Client: The target is a cysteine peptidase family C39 domain-containing protein from Alteromonadales.

Target sequence: MLNFNINSIPPLILQSEIAECGLASMAMVACYHGHKLDMPAMRKRFSANLKGMNLQQLIELGDNLGLASRALQCPLDEVHKLQTPCILHWDLNHFVVLTKVSGKGVAAKFAINDPAVGKRSLNSDEFSKHFTGICLELTPTSKFEAKQEQARMKFTQL

Starting minibinder sequence: MEQNENEKPALRLDLLFGKPEKQREAPIKGRLFLYFVKKDKDKIIFIVIDFRKKGLIEIYVFIEDKKDISDDDDEEEKIVKKHLEKIEKQ

In silico complex, binder last:
């Protein structure tokens, strides 16, 4: 029996627009740690968004949510050591969530929640084509509060 | 080609953070740290690169209010050192 309340697996949250990948990625990590956010709630928190987020803006957003961040440039053969879920910089200006690394070397598989396309499982060759080397580890601080903050589901009606 | 690993963090960091106003080095506990200063409206952002051994690079981002910080290289270096001392305290 799988536990529906997922403490070990971040939920998939899809973006509505290309510029929202960072926002959706942060929402997935916050949800994993117990702050249940949806995209409308996230948009309320990030009111100055014009062209999407860079890494600086993601770090500021994480801090606002009570998540301490550690930005790293990490070689491929060290990715299995990252604390997951973490946000990975992807292609030129995209962000995804690394949820799990299994196996080693050429047999390694990388589980990704991609806000643009959904869940993916990539081998090392596929992963290396997209991963830029930059990642953001996120951990709750004393400021972090586990709570429900979902703007779409305010009504008690089902 | 032993130099590729340490010579390219600035290119990717520019993409991630935009162009900084300053790039400086500071000696901290006998090690030389590269840091960048970026100013953004009412904030000063310090981006500190820690070249730990063998290809793992840590990037620290410290964000301060502009109001109480003079535009002075020595004051900025003191702030970076203060933050790094907190991180090094384990």
């Amino acid at each position: 029996m799988l536990n529906f309340n997922i403490n070990s697996i971040p939920p998939l949250i899809l973006q509505s627009e290309i510029a929202e990948c960072g926002l959706a990625s942060m929402a997935m990590v916050a949800c994993y740690h117990g702050h249940k956010l949806d995209m409308p709630a996230m948009r309320k928190r990030f009111s100055a968004n014009l062209k999407g987020m860079n890494l600086q803006q993601l770090i500021e957003l994480g801090d606002n949510l009570g998540l301490a961040s550690r930005a790293l440039q990490c070689p491929l053969d060290e990715v299995h050591k990252l604390q997951t879920p973490c946000i990975l910089h992807w292609d030129l200006n995209h962000f995804v969530v690394l949820t799990k690394v299994s196996g080693k070397g050429v047999a390694a598989k990388f589980a990704i929640n991609d806000p643009a396309v959904g869940k993916r499982s990539l081998n090392s060759d596929e992963f290396s084509k997209h991963f830029t080397g930059i990642c953001l580890e996120l951990t709750p601080t004393s400021k972090f509060e586990a709570k429900q903050e979902q703007a779409r589901m305010k009504f008690t009606q089902l | 080609m032993e130099q590729n690993e340490n010579e390219k963090p600035a290119l990717r960091l520019d993409l991630l953070f935009g162009k900084p106003e300053k790039q400086r080095e500071a000696p901290i506990k006998g090690r030389l740290f590269l840091y960048f200063v970026k100013k953004d409206k009412d904030k000063i952002i310090f981006i500190v690169i820690d070249f730990r051994k063998k290809g793992l690079i840590e990037i620290y981002v410290f964000i301060e209010d502009k109001k109480d910080i003079s535009d002075d290289d020595d004051e900025e270096e003191k702030i970076v050192k203060k933050h790094l001392e907190k991180i090094e305290k384990q």

Consultant: All structures and outcomes here are computed predictions, and none has been checked by experiment.

Client: If L56I is made in the binder, does binding suffer?

Consultant: No, predicted binding improves. In this binder loop, leucine rests against the target's C74, while isoleucine also reaches L72 and E78. The binder's I59 gains contact with target L72 too. The two side chains are the same size, so the gain probably comes from shape, with isoleucine branching closer to the backbone. This mutant becomes the parent, the design that further replacements are made on and compared with.

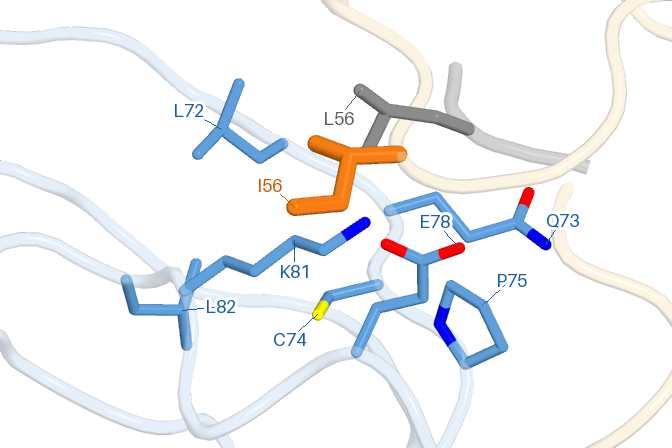
Binder L56I beside target L72, Q73, C74, P75, E78, K81 and L82, with the old side chain gray, the new one orange and target residues blue. In every panel, a dashed line is a polar contact in that particular model; the text counts only contacts that most of the models share.

Client: Should P9L go into the affinity-maturation round?

Consultant: Yes, it is predicted to boost binding, and it joins the parent. Proline and leucine alike only graze the target's Q73, so the contacts don't explain the gain. The position lies in the binder's first helix, which leucine may support better than proline does.

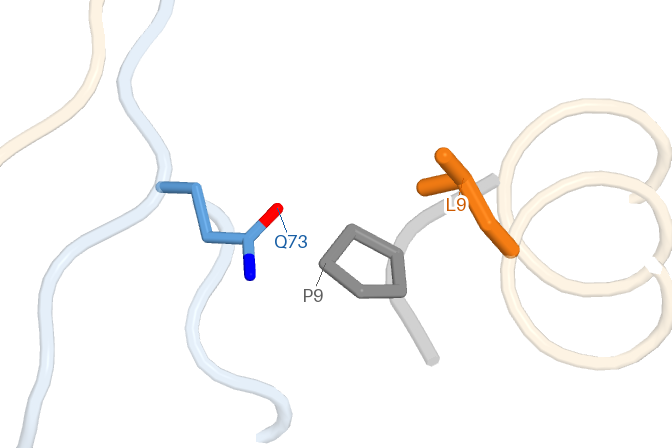
Binder P9L with target Q73.

Client: If L15V is adopted, is it worth keeping for binding?

Consultant: Not especially; modelled binding barely changes, and the parent keeps L15. This first-helix leucine brushes the target's L92, and valine brushes L92 and N93. Exchanging one light touch for another seems to matter little.

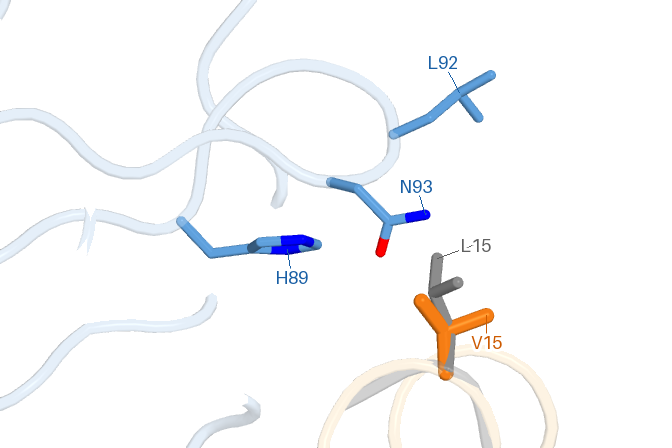
Binder L15V with target H89, L92 and N93.

Client: Is the binder's I59V mutant a gain or a loss?

Consultant: A large predicted loss, so I59 stays. This loop residue forms a backbone-to-backbone hydrogen bond with the target's A71 and lies against A71 and L72, both in a strand. With valine, no reliable binding pose emerges, leaving no new contacts to inspect. Valine could make the same backbone bond, which suggests that isoleucine's extra carbon supplies important packing.

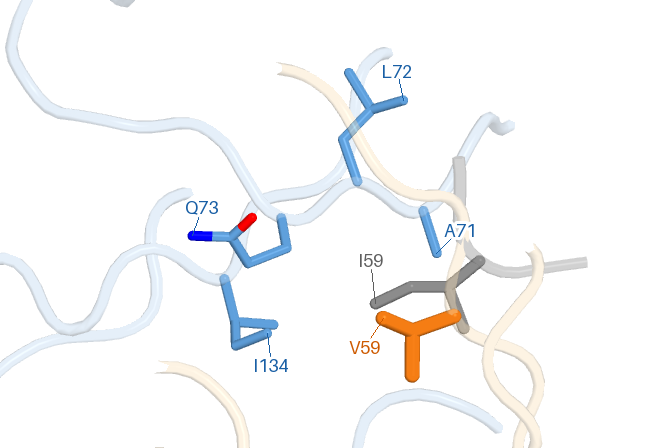
Binder I59V with target A71, L72, Q73 and I134.

Client: What's the binding verdict on L15M with I57L?

Consultant: Unfavorable: computed binding is weaker, and neither is kept. In the helix, methionine makes fuller contact with target L92 than leucine does. In the loop, L57 retains the backbone hydrogen bond to target Q73 and adds packing against it. Extra contact evidently doesn't guarantee a better design. Losing isoleucine's beta branch, which favors an extended backbone, may be the cost, but the two replacements can't be separated.

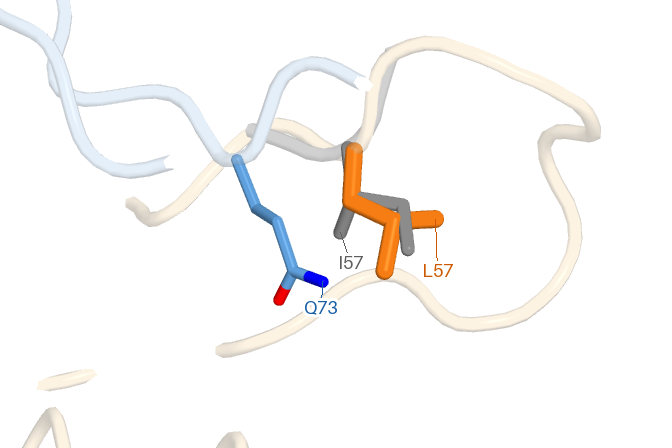
Binder I57L with target Q73.

Client: Does binding suffer with L16A?

Consultant: No, it is actually predicted to improve, and A16 goes into the parent. Like leucine, alanine at this first-helix position hydrogen bonds backbone to backbone with target L55 and nestles against L55, H89 and I134. Since the partners are unchanged, the reason is uncertain. Perhaps space is tight, and a methyl group lets the helix settle more comfortably.

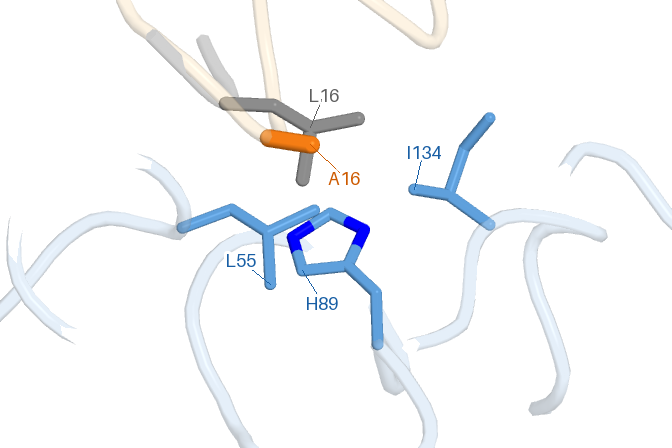
Binder L16A with target L55, H89 and I134.

Client: Should R12F, F17Y, I56Q and E58D go into the maturation round together?

Consultant: No, they severely undermine predicted binding, and the parent stands. In the parent's first helix, R12 hydrogen bonds to the backbone of target T132, while F17 makes a backbone hydrogen bond to target N54 and leans on L55 and Q56. In the binder's loop, I56 meets target L72, C74, E78 and K81, and E58 forms a salt bridge with target R70 and touches L72.

The mutant cannot be placed on the target with confidence. Polar glutamine may suit the patch around target L72 poorly, and the shorter aspartate may struggle to reach R70, but no single replacement can be blamed.

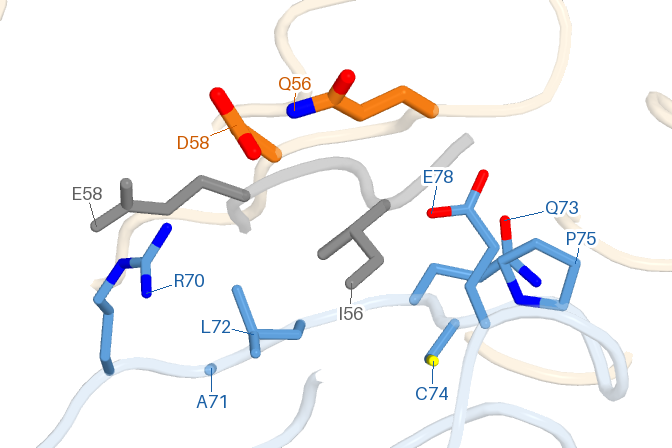
Binder I56Q and E58D, laid onto the parent's pose, with target R70, A71, L72, Q73, C74, P75 and E78.

Client: Are D50E and I57V worth keeping as a pair?

Consultant: Yes, modelled binding improves, and both carry forward. Position 50, in the binder's third strand, has no lasting target contact with either side chain. V57 preserves the backbone hydrogen bond to target Q73, and packing against Q73 passes from the binder's I59 to its I49. Valine keeps the beta branch that leucine lacks, which fits a preference for an extended backbone here, though neither replacement is tested alone.

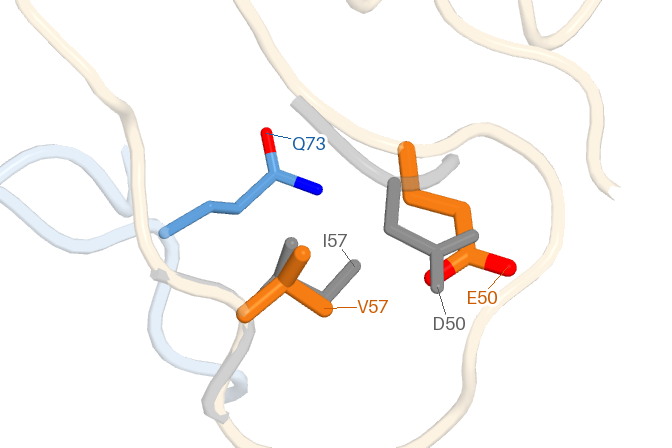
Binder I57V and D50E with target Q73.

Client: Is the mutant with R12Q, R24G, K41G and K43R a gain or a loss?

Consultant: A predicted gain, and it becomes the parent. Q12 does what arginine does, hydrogen bonding to the backbone of target T132 and touching I134, so that contact appears not to need a charge. Binder positions 24, in the first strand, and 41, in a loop, have no stable target contact before or after.

In the third strand, K43 has no steady partner, whereas R43 forms a salt bridge with target E60. The binder's I59 also regains contact with target Q73, while its D40 comes near E60, a possible repulsion. The salt bridge is a plausible contributor, but the credit belongs to the whole set.

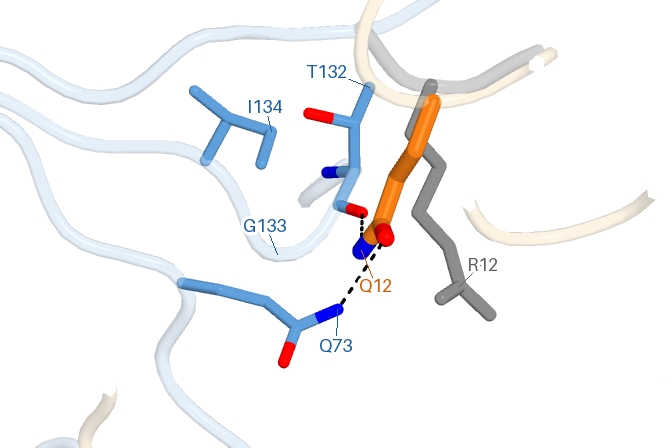
Binder R12Q with target Q73, T132, G133 and I134.

Client: What's the verdict on F17S, K38I, R43P and I45T together?

Consultant: Strongly unfavorable: predicted binding is far weaker, with no trustworthy pose, and all are dropped. In the parent, F17 covers target L55 and Q56, second-strand K38 grazes target N54, R43 pairs with target E60, and third-strand I45 rests on target Q56. Serine and threonine offer less nonpolar surface, while proline removes the charge and may distort the strand. Any of these could contribute.

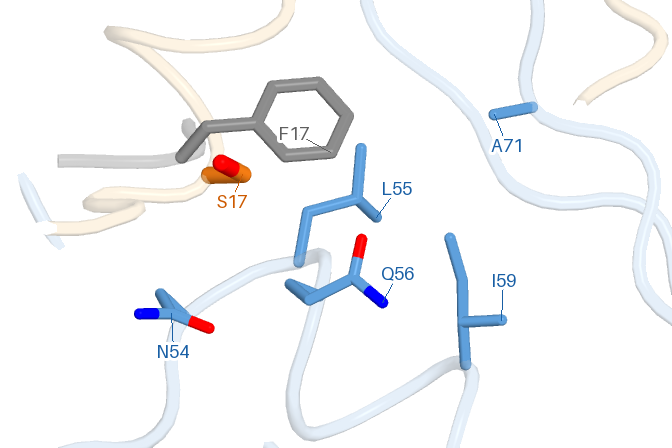
Binder F17S with target N54, L55, Q56, I59 and A71.

Client: If K39L and K66R are made, does binding suffer?

Consultant: No, it is expected to hold steady, and the parent is unchanged. Neither position 39, in the binder's second strand, nor 66, in a loop, engages the target consistently before or after. The binder's L15 loses its packing with target L92, at no evident cost.

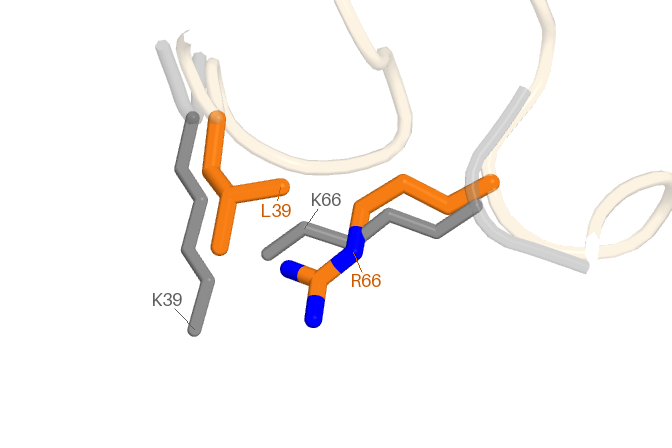
Binder K39L and K66R, with no target residue near enough to draw.

Client: Should K29R and Y60F go into the maturation round?

Consultant: No, the pair weakens predicted binding and is left out. Neither site, 29 in a loop or 60 in the fourth strand, holds a target contact in either design, yet the interface shifts. Binder I56 loses target L72 and C74, and binder L15 loses L92. Binder L9 settles against target Q73, and binder K54 meets target E78 but also approaches the like-charged K81. The replacements may act indirectly, by changing how the binder presents its loop.

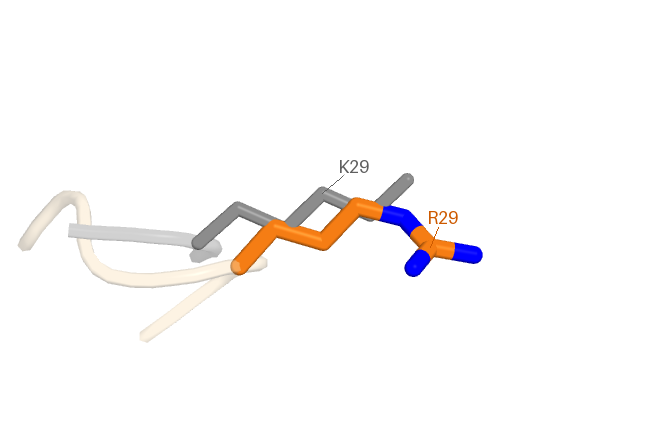
Binder K29R, with the parent laid onto the mutant's pose and no target residue near enough to draw.

Client: If R52D is adopted, is it worth keeping?

Consultant: No, computed binding declines sharply, so R52 stays. This binder loop residue has no persistent target contact, yet the mutant yields no dependable pose. The contacts don't explain that. Reversing the charge might disturb the loop or the binder's longer-range attraction to the target.

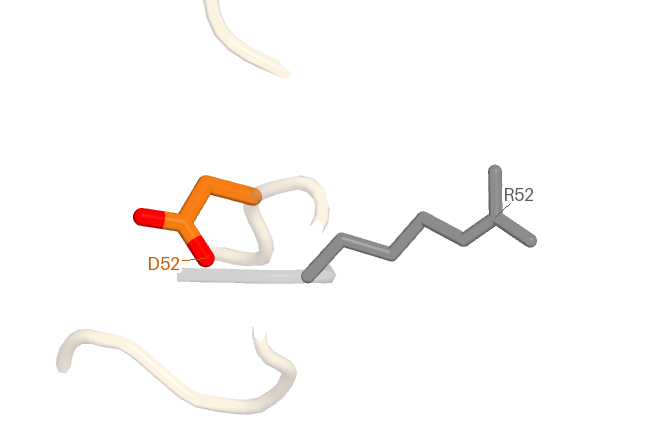
Binder R52D, laid onto the parent's pose, with no target residue near enough to draw.

Client: Is K38R a gain or a loss, in your view?

Consultant: Seemingly neither; the prediction is a wash, and the parent keeps K38. Lysine skims target N54, whereas arginine hydrogen bonds to target Q56. Such a bond may bring little net benefit because both partners give up bonds to water to form it.

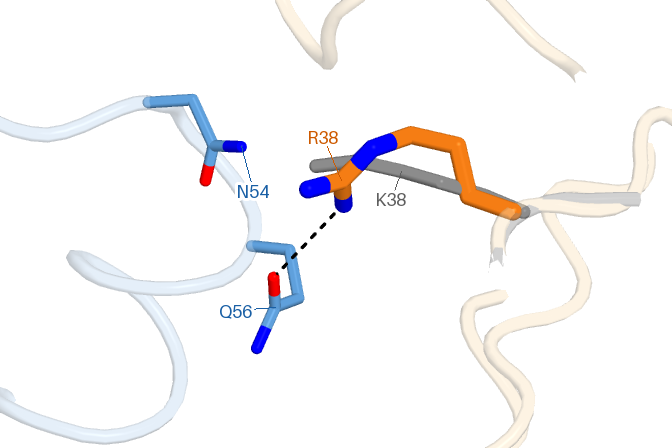
Binder K38R with target N54 and Q56.

Client: What's the binding verdict on I44V?

Consultant: Indifferent: no real change is predicted, so I44 remains. Neither side chain keeps a contact with the target. Side chains alternate sides along a strand, so with binder R43 and I45 facing the target, position 44 probably points away.

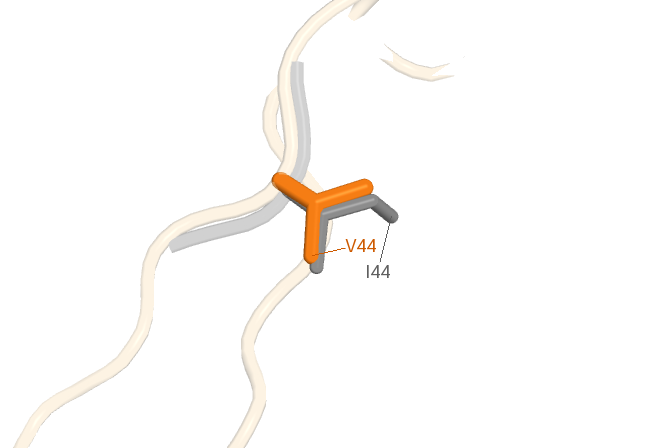
Binder I44V, with no target residue near enough to draw.

Client: Which design comes out best overall?

Consultant: The parent carrying P9L, R12Q, L16A, R24G, K41G, K43R, D50E, L56I and I57V. Its predicted binding is far better than the starting design's, and its interface is modelled with confidence.

Final sequence: MEQNENEKLALQLDLAFGKPEKQGEAPIKGRLFLYFVKKDGDRIIFIVIEFRKKGIVEIYVFIEDKKDISDDDDEEEKIVKKHLEKIEKQ

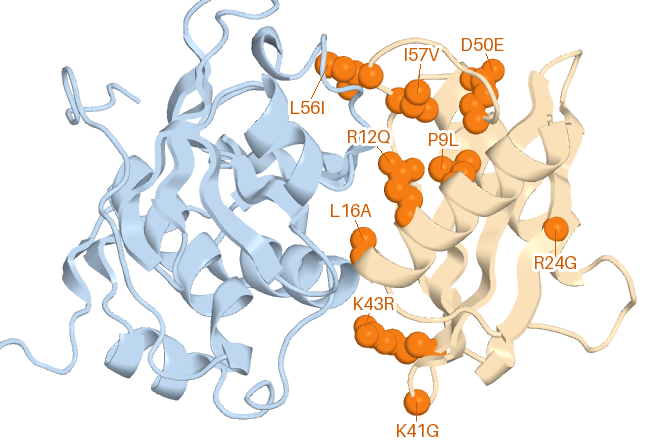
The whole final complex, with the target pale blue, the binder pale orange and side chains that differ from the start as orange spheres.

Client: What does this target want from a binder?

Consultant: The predictions favor binder residues 56 to 59 running along the target's R70 to Q73 strand, with backbone hydrogen bonds from 57 to Q73 and from 59 to A71. They favor isoleucine at 56 and 59, and apparently a beta-branched residue at 57. Glutamate at 58 supplies the salt bridge to target R70.

In the binder's first helix, the favored design has a hydrogen bond donor at 12 for the backbone of target T132, a small alanine at 16 against target L55, H89 and I134, and phenylalanine at 17 over target L55 and Q56. Leucine is preferred to proline at 9. The binder's strands cover the target's helix, with R43 pairing with E60, and nonpolar I45, V61 and I63 meeting target Q56, I59 and E60 respectively.

The predictions argue against shortening binder I59 to valine or turning R52 into aspartate. With less certainty about the individual causes, they also disfavor the combinations that put polar residues at 17, 45 or 56, shorten E58 or place proline at 43, along with the pairs L15M with I57L and K29R with Y60F. An added contact need not improve predicted binding, and a residue with no target contact is not always free to change.